The target is the UPF0637 protein LSEI_1198 from Lacticaseibacillus paracasei.

Target sequence: MVLFTLEDFAVFKATTLATRMHLIREQLDPKFAEAATVIVPLLQTDQQQAIYSHIAKHQRRYRNPPPNTWVAFSTSSRGYKMVPHLALGFWDDRLFLWLSVLRESKPASRVLTGITAMATTLPGKWQVAGEHTDKAMLPLTSANLATVGARFQTIKKAEFLLGKVYLADDPIWADPVRLWQDIQQRVVALKPMFDQLVQNV

Starting nanobody, numbered sequentially rather than by an antibody scheme: QLQLVESGGGLVQAGGSMRLSCAASGSISGYIMGWHRQAPGKQRELVAAIGSSEELYDDSVKGRFTISRDNTKNTVYLQMNSLKVEDTAVYYCARYYGVLDPGKIYWGQGTQVTVSS

Folding the sequences together gives this model.
């Protein structure tokens, strides 16, 4: 069983590229690999295409330590950015689970068919965002979903992210077992939209 | 070294109310604070936790218990209403490690709550 804890944020205290990458590879990447052994089967259920996991390698960084790190899940063995994907990862102040359509996988129509209707049926608290490299996010509401969706349609490089963010001051961190269970439940909740996005590619 | 001292426990009739307090010897600002309990012969379980603005409750106490904090007094509270015999336990205050201090959870010594029928 993988347990994400507040100690995991300690990797971001490292201020140099070499030290932070060492800590990510030793502390976070093994947890992402273990999480993938659970999440891949959850996504594979009734999915006709194989699901692959992709741990961020940060190979193009030469000076600045990465501000975040993640594991992504997609139908492509080559990677994740060119297709819809699910990403589980960290910034220095949060753990995130995002269903993502980045600018590299944006359909020519700029319309994500069926996704708005499905999103309005999600129980509980969720977030939406328009840029995967920015911490900015909004609560999932009909108005905010419409705002993010309209931006996605009108701005060429706008992206679509829907998911759950566990800020470092969220009391769920007092119960890492409950946190891991909640992550799995949310993956299951996002799966119909993930499948819809995969079918539309 | 941070010390946590719980107070307010004692004997109460079922259906009654009780308020626990946890005084910290240092700052609690920016930390998640929590209450756990341990009944005789049972494992210690989370009762409630509080971050900067959000709260989490065990299902068995939701709607009956309220956790709150006063960062200026370095104090955490647990208001317990509609008490049941099953709430009988030693209640422990905890300060969880934070992003800036990931190494240690601090525990109080506990306060007994006994709910009689």
């Amino acid at each position: 069983m993988v347990l994400f804890t507040l100690e995991d944020f300690a990797v971001f205290k490292a201020t140099t590229l070499a030290t932070r990458m060492h800590l990510i590879r030793e502390q976070l990447d093994p947890k992402f690999a273990e999480a993938a052994t659970v999440i891949v089967p959850l996504l594979q259920t009734d999915q006709q295409q194989a699901i692959y996991s992709h741990i961020a390698k940060h190979q193009r960084r030469y000076r600045n330590p990465p501000p975040n790190t993640w594991v992504a899940f997609s139908t492509s063995s080559r990677g994740y950015k060119m297709v819809p994907h699910l990403a589980l990862g960290f910034w220095d102040d949060r753990l995130f689970l995002w269903l993502s359509v980045l600018r590299e996988s944006k359909p020519a129509s700029r319309v994500l068919t069926g996704i708005t209707a499905m999103a309005t049926t999600l129980p509980g608290k969720w977030q939406v965002a328009g840029e995967h490299t920015d911490k900015a996010m909004l609560p999932l509401t009909s108005a905010n979903l419409a705002t993010v969706g309209a931006r996605f349609q009108t701005i060429k490089k706008a992206e679509f992210l829907l998911g759950k963010v566990y800020l470092a001051d969220d009391p769920i961190w007092a119960d890492p077992v409950r946190l891991w269970q909640d992550i799995q439940q949310r993956v299951v909740a996002l799966k119909p939209m993930f499948d819809q996005l995969v079918q539309n590619v | 070294q941070l010390q946590l001292v719980e107070s307010g426990g004692g004997l109460v009739q079922a259906g009654g109310s009780m308020r626990l307090s946890c005084a910290a010897s240092g700052s609690i600002s920016g930390y998640i604070m929590g209450w756990h309990r341990q009944a005789p012969g049972k494992q210690r379980e989370l009762v409630a936790a509080i971050g900067s603005s959000e709260e989490l409750y065990d299902d068995s106490v939701k709607g009956r218990f309220t956790i709150s904090r006063d960062n200026t007094k370095n104090t955490v509270y647990l208001q317990m209403n509609s008490l049941k015999v099953e709430d009988t336990a030693v209640y422990y205050c905890a300060r969880y490690y934070g992003v800036l201090d990931p190494g240690k959870i601090y525990w109080g010594q506990g306060t007994q709550v006994t709910v009689s029928s």

All structures here are predictions, and the verdicts on binding are computed from them, not measured.

Q: What does p.Ser52Lys, in the binder's CDR2, do to the starting design?

A: It is predicted to be tolerated, ranking about the same. Serine hydrogen-bonds to target Asp169, whereas lysine only grazes that residue despite its opposite charge. A new hydrogen bond from binder Tyr97 to target Glu7 may offset the loss. The starting design remains the reference, the best design so far, on which each step is made and against which it is judged.

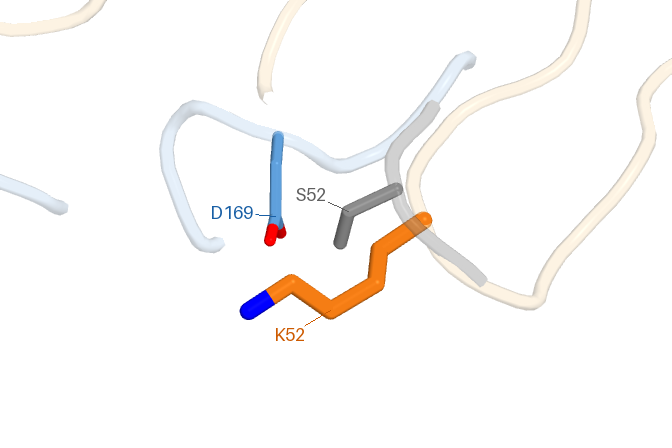
The p.Ser52Lys change beside target Asp169, with the old side chain gray, the new one orange and the target's residues blue. Dashes in these pictures mark polar contacts in a single prediction; some don't hold up in repeat predictions, and the text doesn't count them.

Q: How does p.Ile32Arg, in CDR1, fare?

A: It ranks far worse. Isoleucine rests against target Asp169 and Pro171, but with arginine the binder cannot be placed reliably. A long, charged side chain probably fits this spot poorly, even with an aspartate nearby. Ile32 stays.

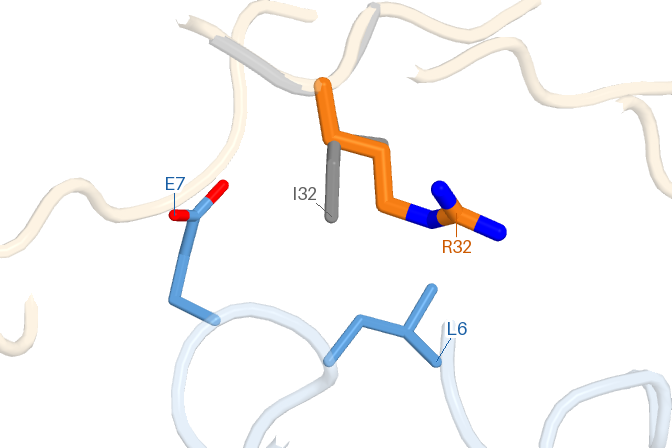
The p.Ile32Arg change with target Leu6 and Glu7, the old binder laid onto the new pose.

Q: What follows from p.Gly103Lys, in CDR3?

A: The variant is predicted to bind worse and is set aside. Like glycine, lysine only brushes target Glu7. Elsewhere, binder Asp58 gains a salt bridge to target Arg178 and binder Pro102 meets target Leu6, but binder Tyr57 loses its backbone hydrogen bond to target Arg178, and binder Tyr97 leaves target Leu6 and Glu7. A side chain here may shift how the binder sits.

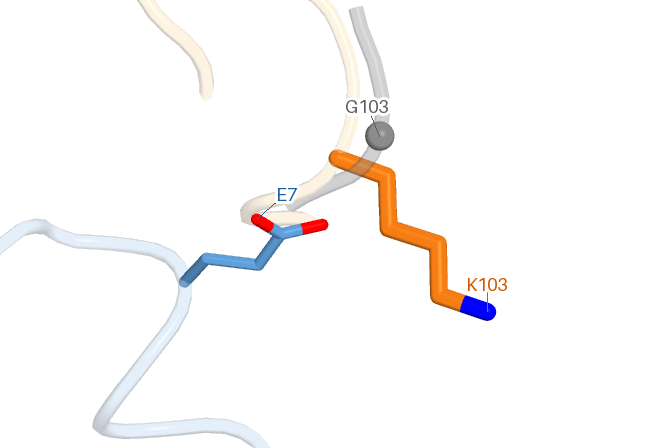
The p.Gly103Lys change next to target Glu7.

Q: What about p.Gly103Arg, at the same position?

A: It also ranks lower, so Gly103 stays. Arginine does lie against target Glu7, but binder Tyr97 loses its own contact there. Any charge attraction seems insufficient to repay the loss of glycine's small size or backbone freedom.

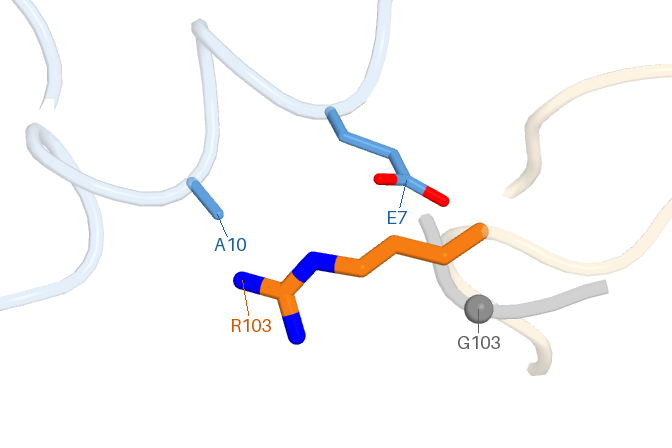
The p.Gly103Arg change with target Glu7 and Ala10.

Q: Where does p.Leu56Ile, in CDR2, rank?

A: It is about level with the reference and is not carried forward. Leucine contacts target Pro171 and Arg178, while isoleucine, which branches closer to the backbone, keeps only the proline. Binder Ile32 picks up target Trp173, perhaps balancing the exchange.

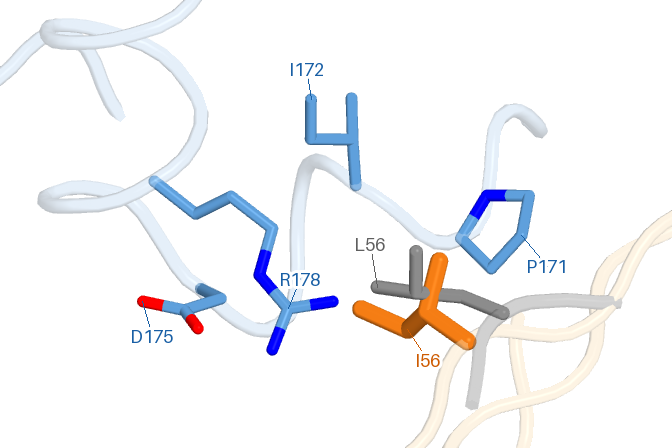
The p.Leu56Ile change among target Pro171, Ile172, Asp175 and Arg178.

Q: What is the effect of p.Ile50Tyr, also in CDR2?

A: It is predicted to be damaging and is dropped. Either side chain only skims target Pro171, but the neighbours rearrange. Binder Ser52 trades its hydrogen bond to target Asp169 for packing and a backbone-to-backbone bond, and binder Leu56 reaches target Ile172. Meanwhile binder Ile32 leaves target Pro171, and binder Tyr57 loses its backbone bond to target Arg178. The ring may disturb its surroundings without adding a useful contact itself.

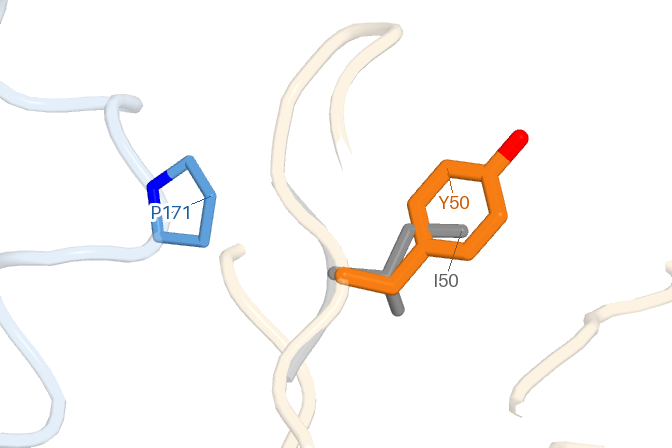
The p.Ile50Tyr change near target Pro171.

Q: How does p.Tyr97Ile, in CDR3, compare with the reference?

A: It is predicted to bind better and becomes the new reference. Tyrosine lies against target Leu6 and Glu7, both in a helix, whereas isoleucine keeps only Glu7. Added contact therefore cannot explain the gain; the loop may simply settle more easily without a bulky ring.

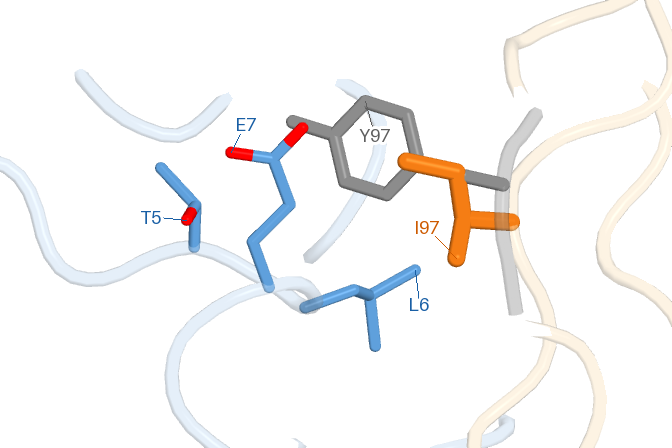
The p.Tyr97Ile change with target Thr5, Leu6 and Glu7.

Q: What happens with p.Asp101Gln, further along CDR3?

A: The ranking hardly moves, and Asp101 is retained. Neither residue touches the target consistently. Binder Ile97 gains target Leu6, binder Pro102 gains target Ala10, and binder Val99 moves from target Phe9 and Ala168 to Asp93, while binder Tyr57 loses its backbone bond to target Arg178. The charge at this position appears to matter little.

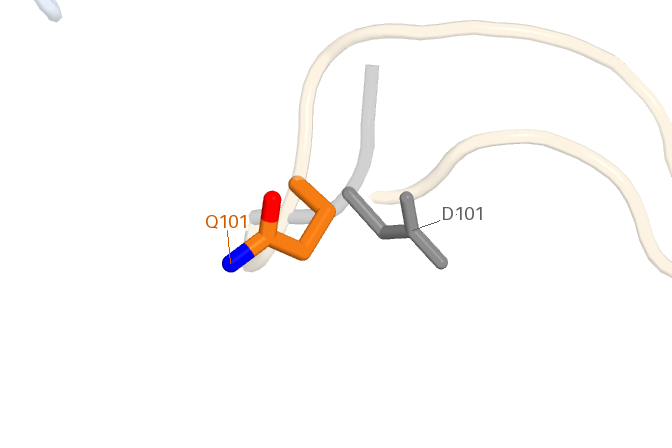
The p.Asp101Gln change, with no target residue close enough to be drawn.

Q: What does the CDR3 change p.Val99Phe bring?

A: It ranks worse, so Val99 stays. Phenylalanine keeps valine's contacts with target Phe9 and Ala168 and adds Asp93, and binder Ile97 gains target Leu6. However, valine's backbone hydrogen bond to target Lys13 is gone. Making room for the ring may cost the loop more than the extra packing returns.

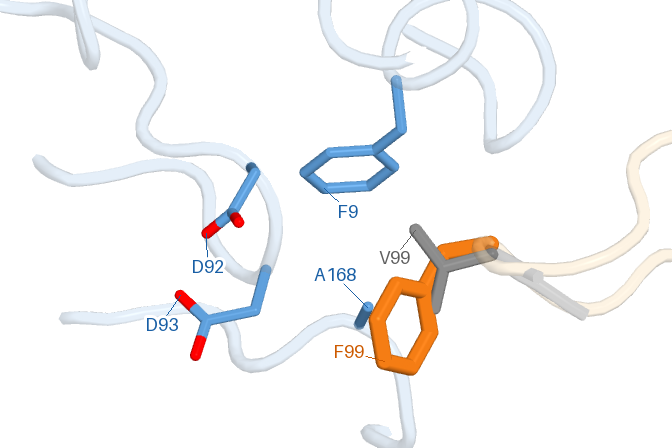
The p.Val99Phe change among target Phe9, Asp92, Asp93 and Ala168.

Q: How does the design respond to p.Tyr96Leu, in CDR3?

A: It is predicted to bind far worse, and the change is discarded. Tyrosine sits against target Ala174, whereas leucine yields no trustworthy arrangement of the complex. The ring's reach or flat shape may support the interface, though no new contacts are available to confirm this.

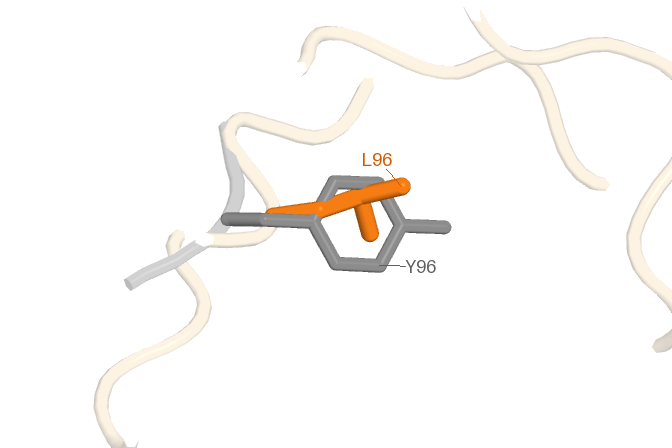
The p.Tyr96Leu change, the old binder laid onto the new pose, with no target residue near enough to be drawn.

Q: Where does p.Ile97Phe, in CDR3, leave the design?

A: It ranks lower and is not kept. Phenylalanine adds target Leu6 to the existing Glu7 contact, but binder Val99 loses its backbone bond to target Lys13. Both tyrosine and phenylalanine trail isoleucine, which suggests that ring bulk, rather than the hydroxyl, is the burden.

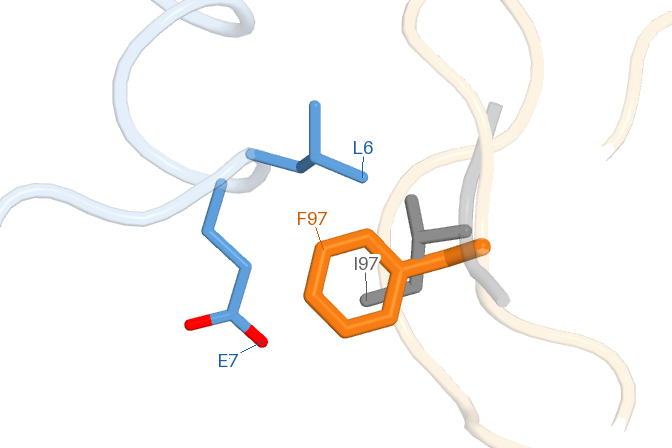
The p.Ile97Phe change beside target Leu6 and Glu7.

Q: What comes of p.Glu54Asp, in CDR2?

A: It ranks slightly higher and joins the reference. Both acids lean on target Pro171. In this comparison, glutamate forms a salt bridge with target Lys125, while the shorter aspartate sits near the like-charged target Asp170. That exchange does not explain the small gain, although binder Ile97 also picks up target Leu6.

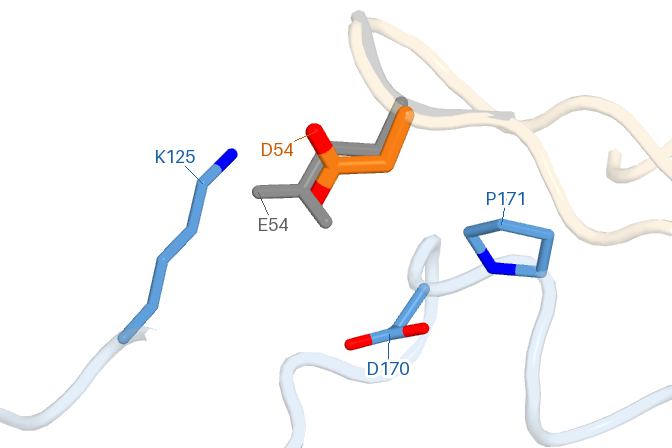
The p.Glu54Asp change with target Lys125, Asp170 and Pro171.

Q: How does p.Ile97Gly, in CDR3, turn out?

A: It is predicted to be advantageous and is carried forward. Isoleucine contacts target Leu6 and Glu7, while glycine merely grazes Leu6. Binder Val99 leaves target Phe9 and Ala168, and binder Pro102 gains target Ala10. In keeping with the other steps at this position, less bulk or more flexibility may let the loop fit the target helix better.

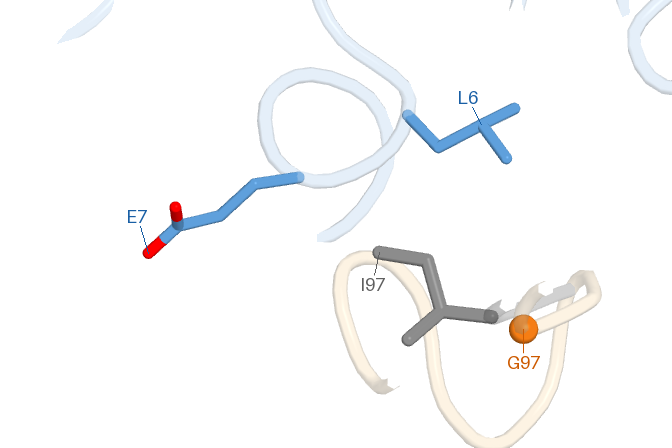
The p.Ile97Gly change near target Leu6 and Glu7.

Q: What does p.Gly103Tyr do in this version of CDR3?

A: It is predicted to be damaging and is left out. Glycine scarcely reaches target Leu6 and Glu7, whereas tyrosine rests on Glu7. Binder Ile32 gains target Trp173, and binder Val99 gains target Asp93 and a backbone bond to target Lys13. These additions do not account for the decline, but lysine, arginine and tyrosine all fall below glycine, suggesting that large side chains are unwelcome here.

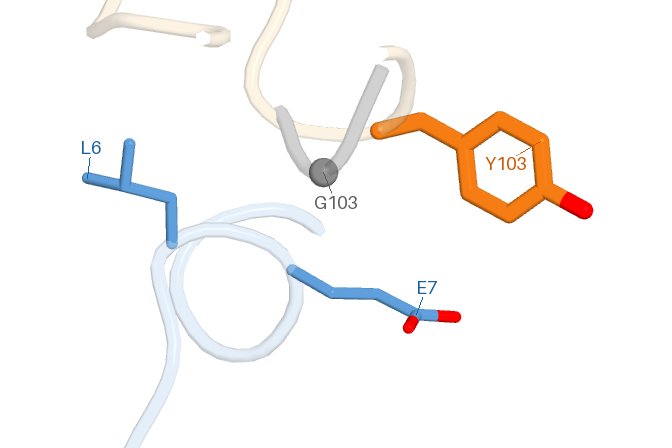
The p.Gly103Tyr change with target Leu6 and Glu7.

Q: What is the outcome of p.Pro102Ser, next door in CDR3?

A: The variant ranks worse, so Pro102 remains. Proline nestles against target Phe9, Ala10 and Lys13, while serine offers only a hydrogen bond to Lys13. Binder Val99 regains target Phe9, but binder Asp54, which bridges to target Lys125 in the current reference, loses that salt bridge along with its closeness to target Asp170. Proline's rigid, nonpolar ring probably both covers the helix and shapes the loop.

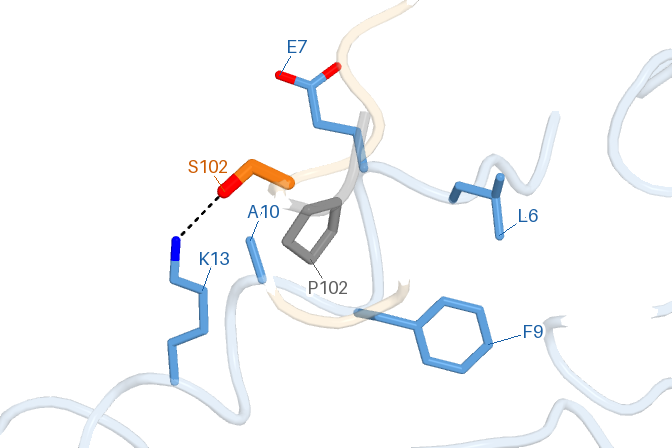
The p.Pro102Ser change with target Leu6, Glu7, Phe9, Ala10 and Lys13.

Q: How does p.Leu100Ala, in CDR3, rank?

A: It ranks slightly better and becomes the reference. Both residues make a backbone hydrogen bond to target Lys13, so leucine's larger side chain appears dispensable. The unchanged contacts leave the small gain unexplained.

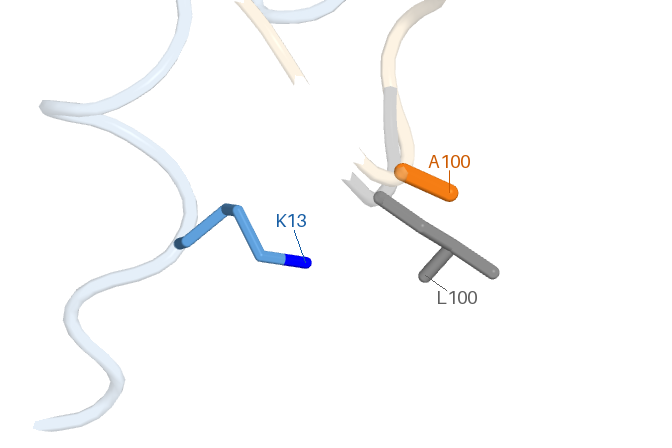
The p.Leu100Ala change beside target Lys13.

Q: What results from p.Asp58Trp, in CDR2?

A: It is predicted to bind worse and is not adopted. Aspartate has no lasting target contact, whereas tryptophan hydrogen-bonds to target Asp175 and lies against it and Arg178. Binder Leu56 also gains target Ile172. Yet binder Tyr96 loses target Leu6 and binder Pro102 loses target Phe9, so the new CDR2 contacts may come at the expense of CDR3's fit.

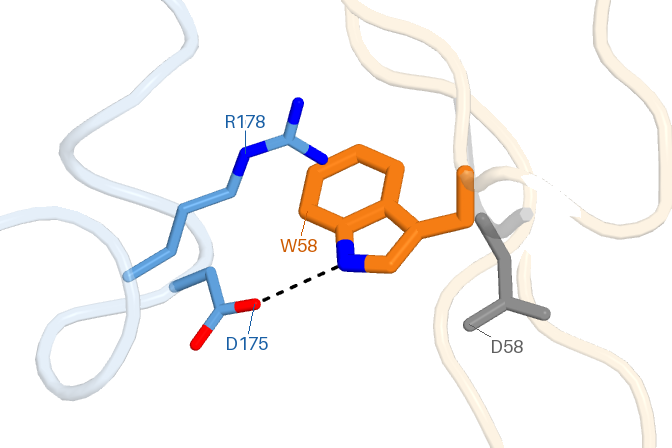
The p.Asp58Trp change with target Asp175 and Arg178.

Q: How does p.Asp54Met, in CDR2, fare?

A: It ranks lower, and Asp54 stays. Methionine keeps the contact with target Pro171 and lies against Asp170 without charge repulsion, but it cannot form the salt bridge to target Lys125. That pairing, available to either acid, seems worth more than relief from the like charge.

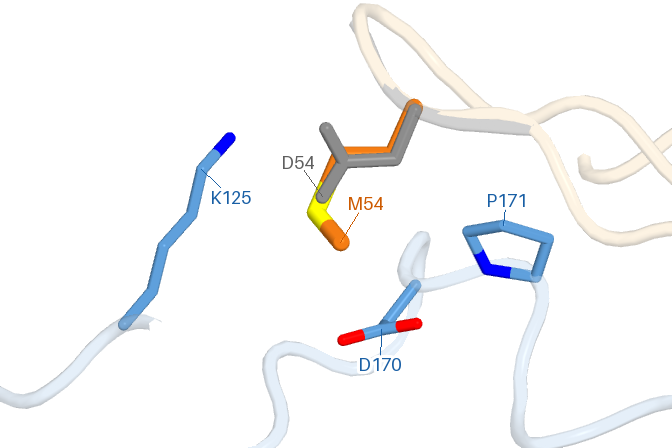
The p.Asp54Met change among target Lys125, Asp170 and Pro171.

The best design of the series carries p.Glu54Asp+p.Tyr97Gly+p.Leu100Ala. It ranks far better than the start, and its interface is predicted with confidence.

Final sequence: QLQLVESGGGLVQAGGSMRLSCAASGSISGYIMGWHRQAPGKQRELVAAIGSSDELYDDSVKGRFTISRDNTKNTVYLQMNSLKVEDTAVYYCARYGGVADPGKIYWGQGTQVTVSS

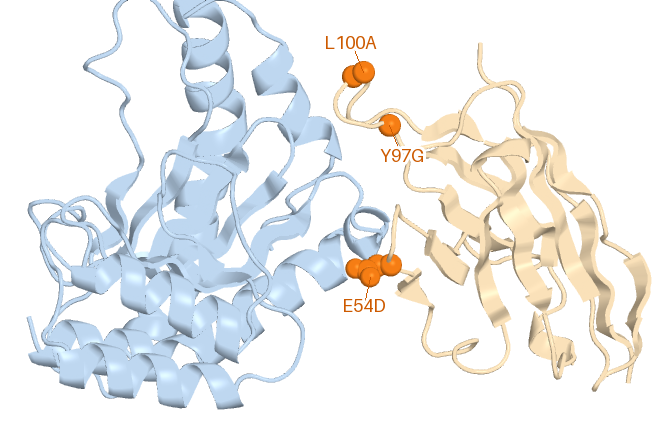
The whole final complex, with the target pale blue, the binder pale orange and the side chains that differ from the start as orange spheres.

The predictions favor a binder that covers both the target's Asp169 to Arg178 stretch and its helix from Leu6 to Lys13. On the first, binder Ile32, Ala49 and Leu56 supply nonpolar packing around target Pro171, with isoleucine tolerated at 56. Binder Ser52 and Tyr57 hydrogen-bond to target Asp169 and Arg178 respectively, though the serine is replaceable. Binder position 54 does best with an acid, marginally aspartate, within reach of target Lys125. Binder Tyr96 links the two regions, touching target Leu6 and, alongside the binder's framework Leu46, target Ala174.

Along the helix, the predictions favor a compact CDR3: proline at 102 against target Phe9, Ala10 and Lys13, glycine at 97 and 103, valine over phenylalanine at 99, and, narrowly, alanine at 100, which keeps the backbone bond to target Lys13. They weigh most heavily against arginine at binder position 32 and leucine at 96, and also against aromatic rings at 50, 58, 97 and 99 and large side chains at 103, even where these add contacts.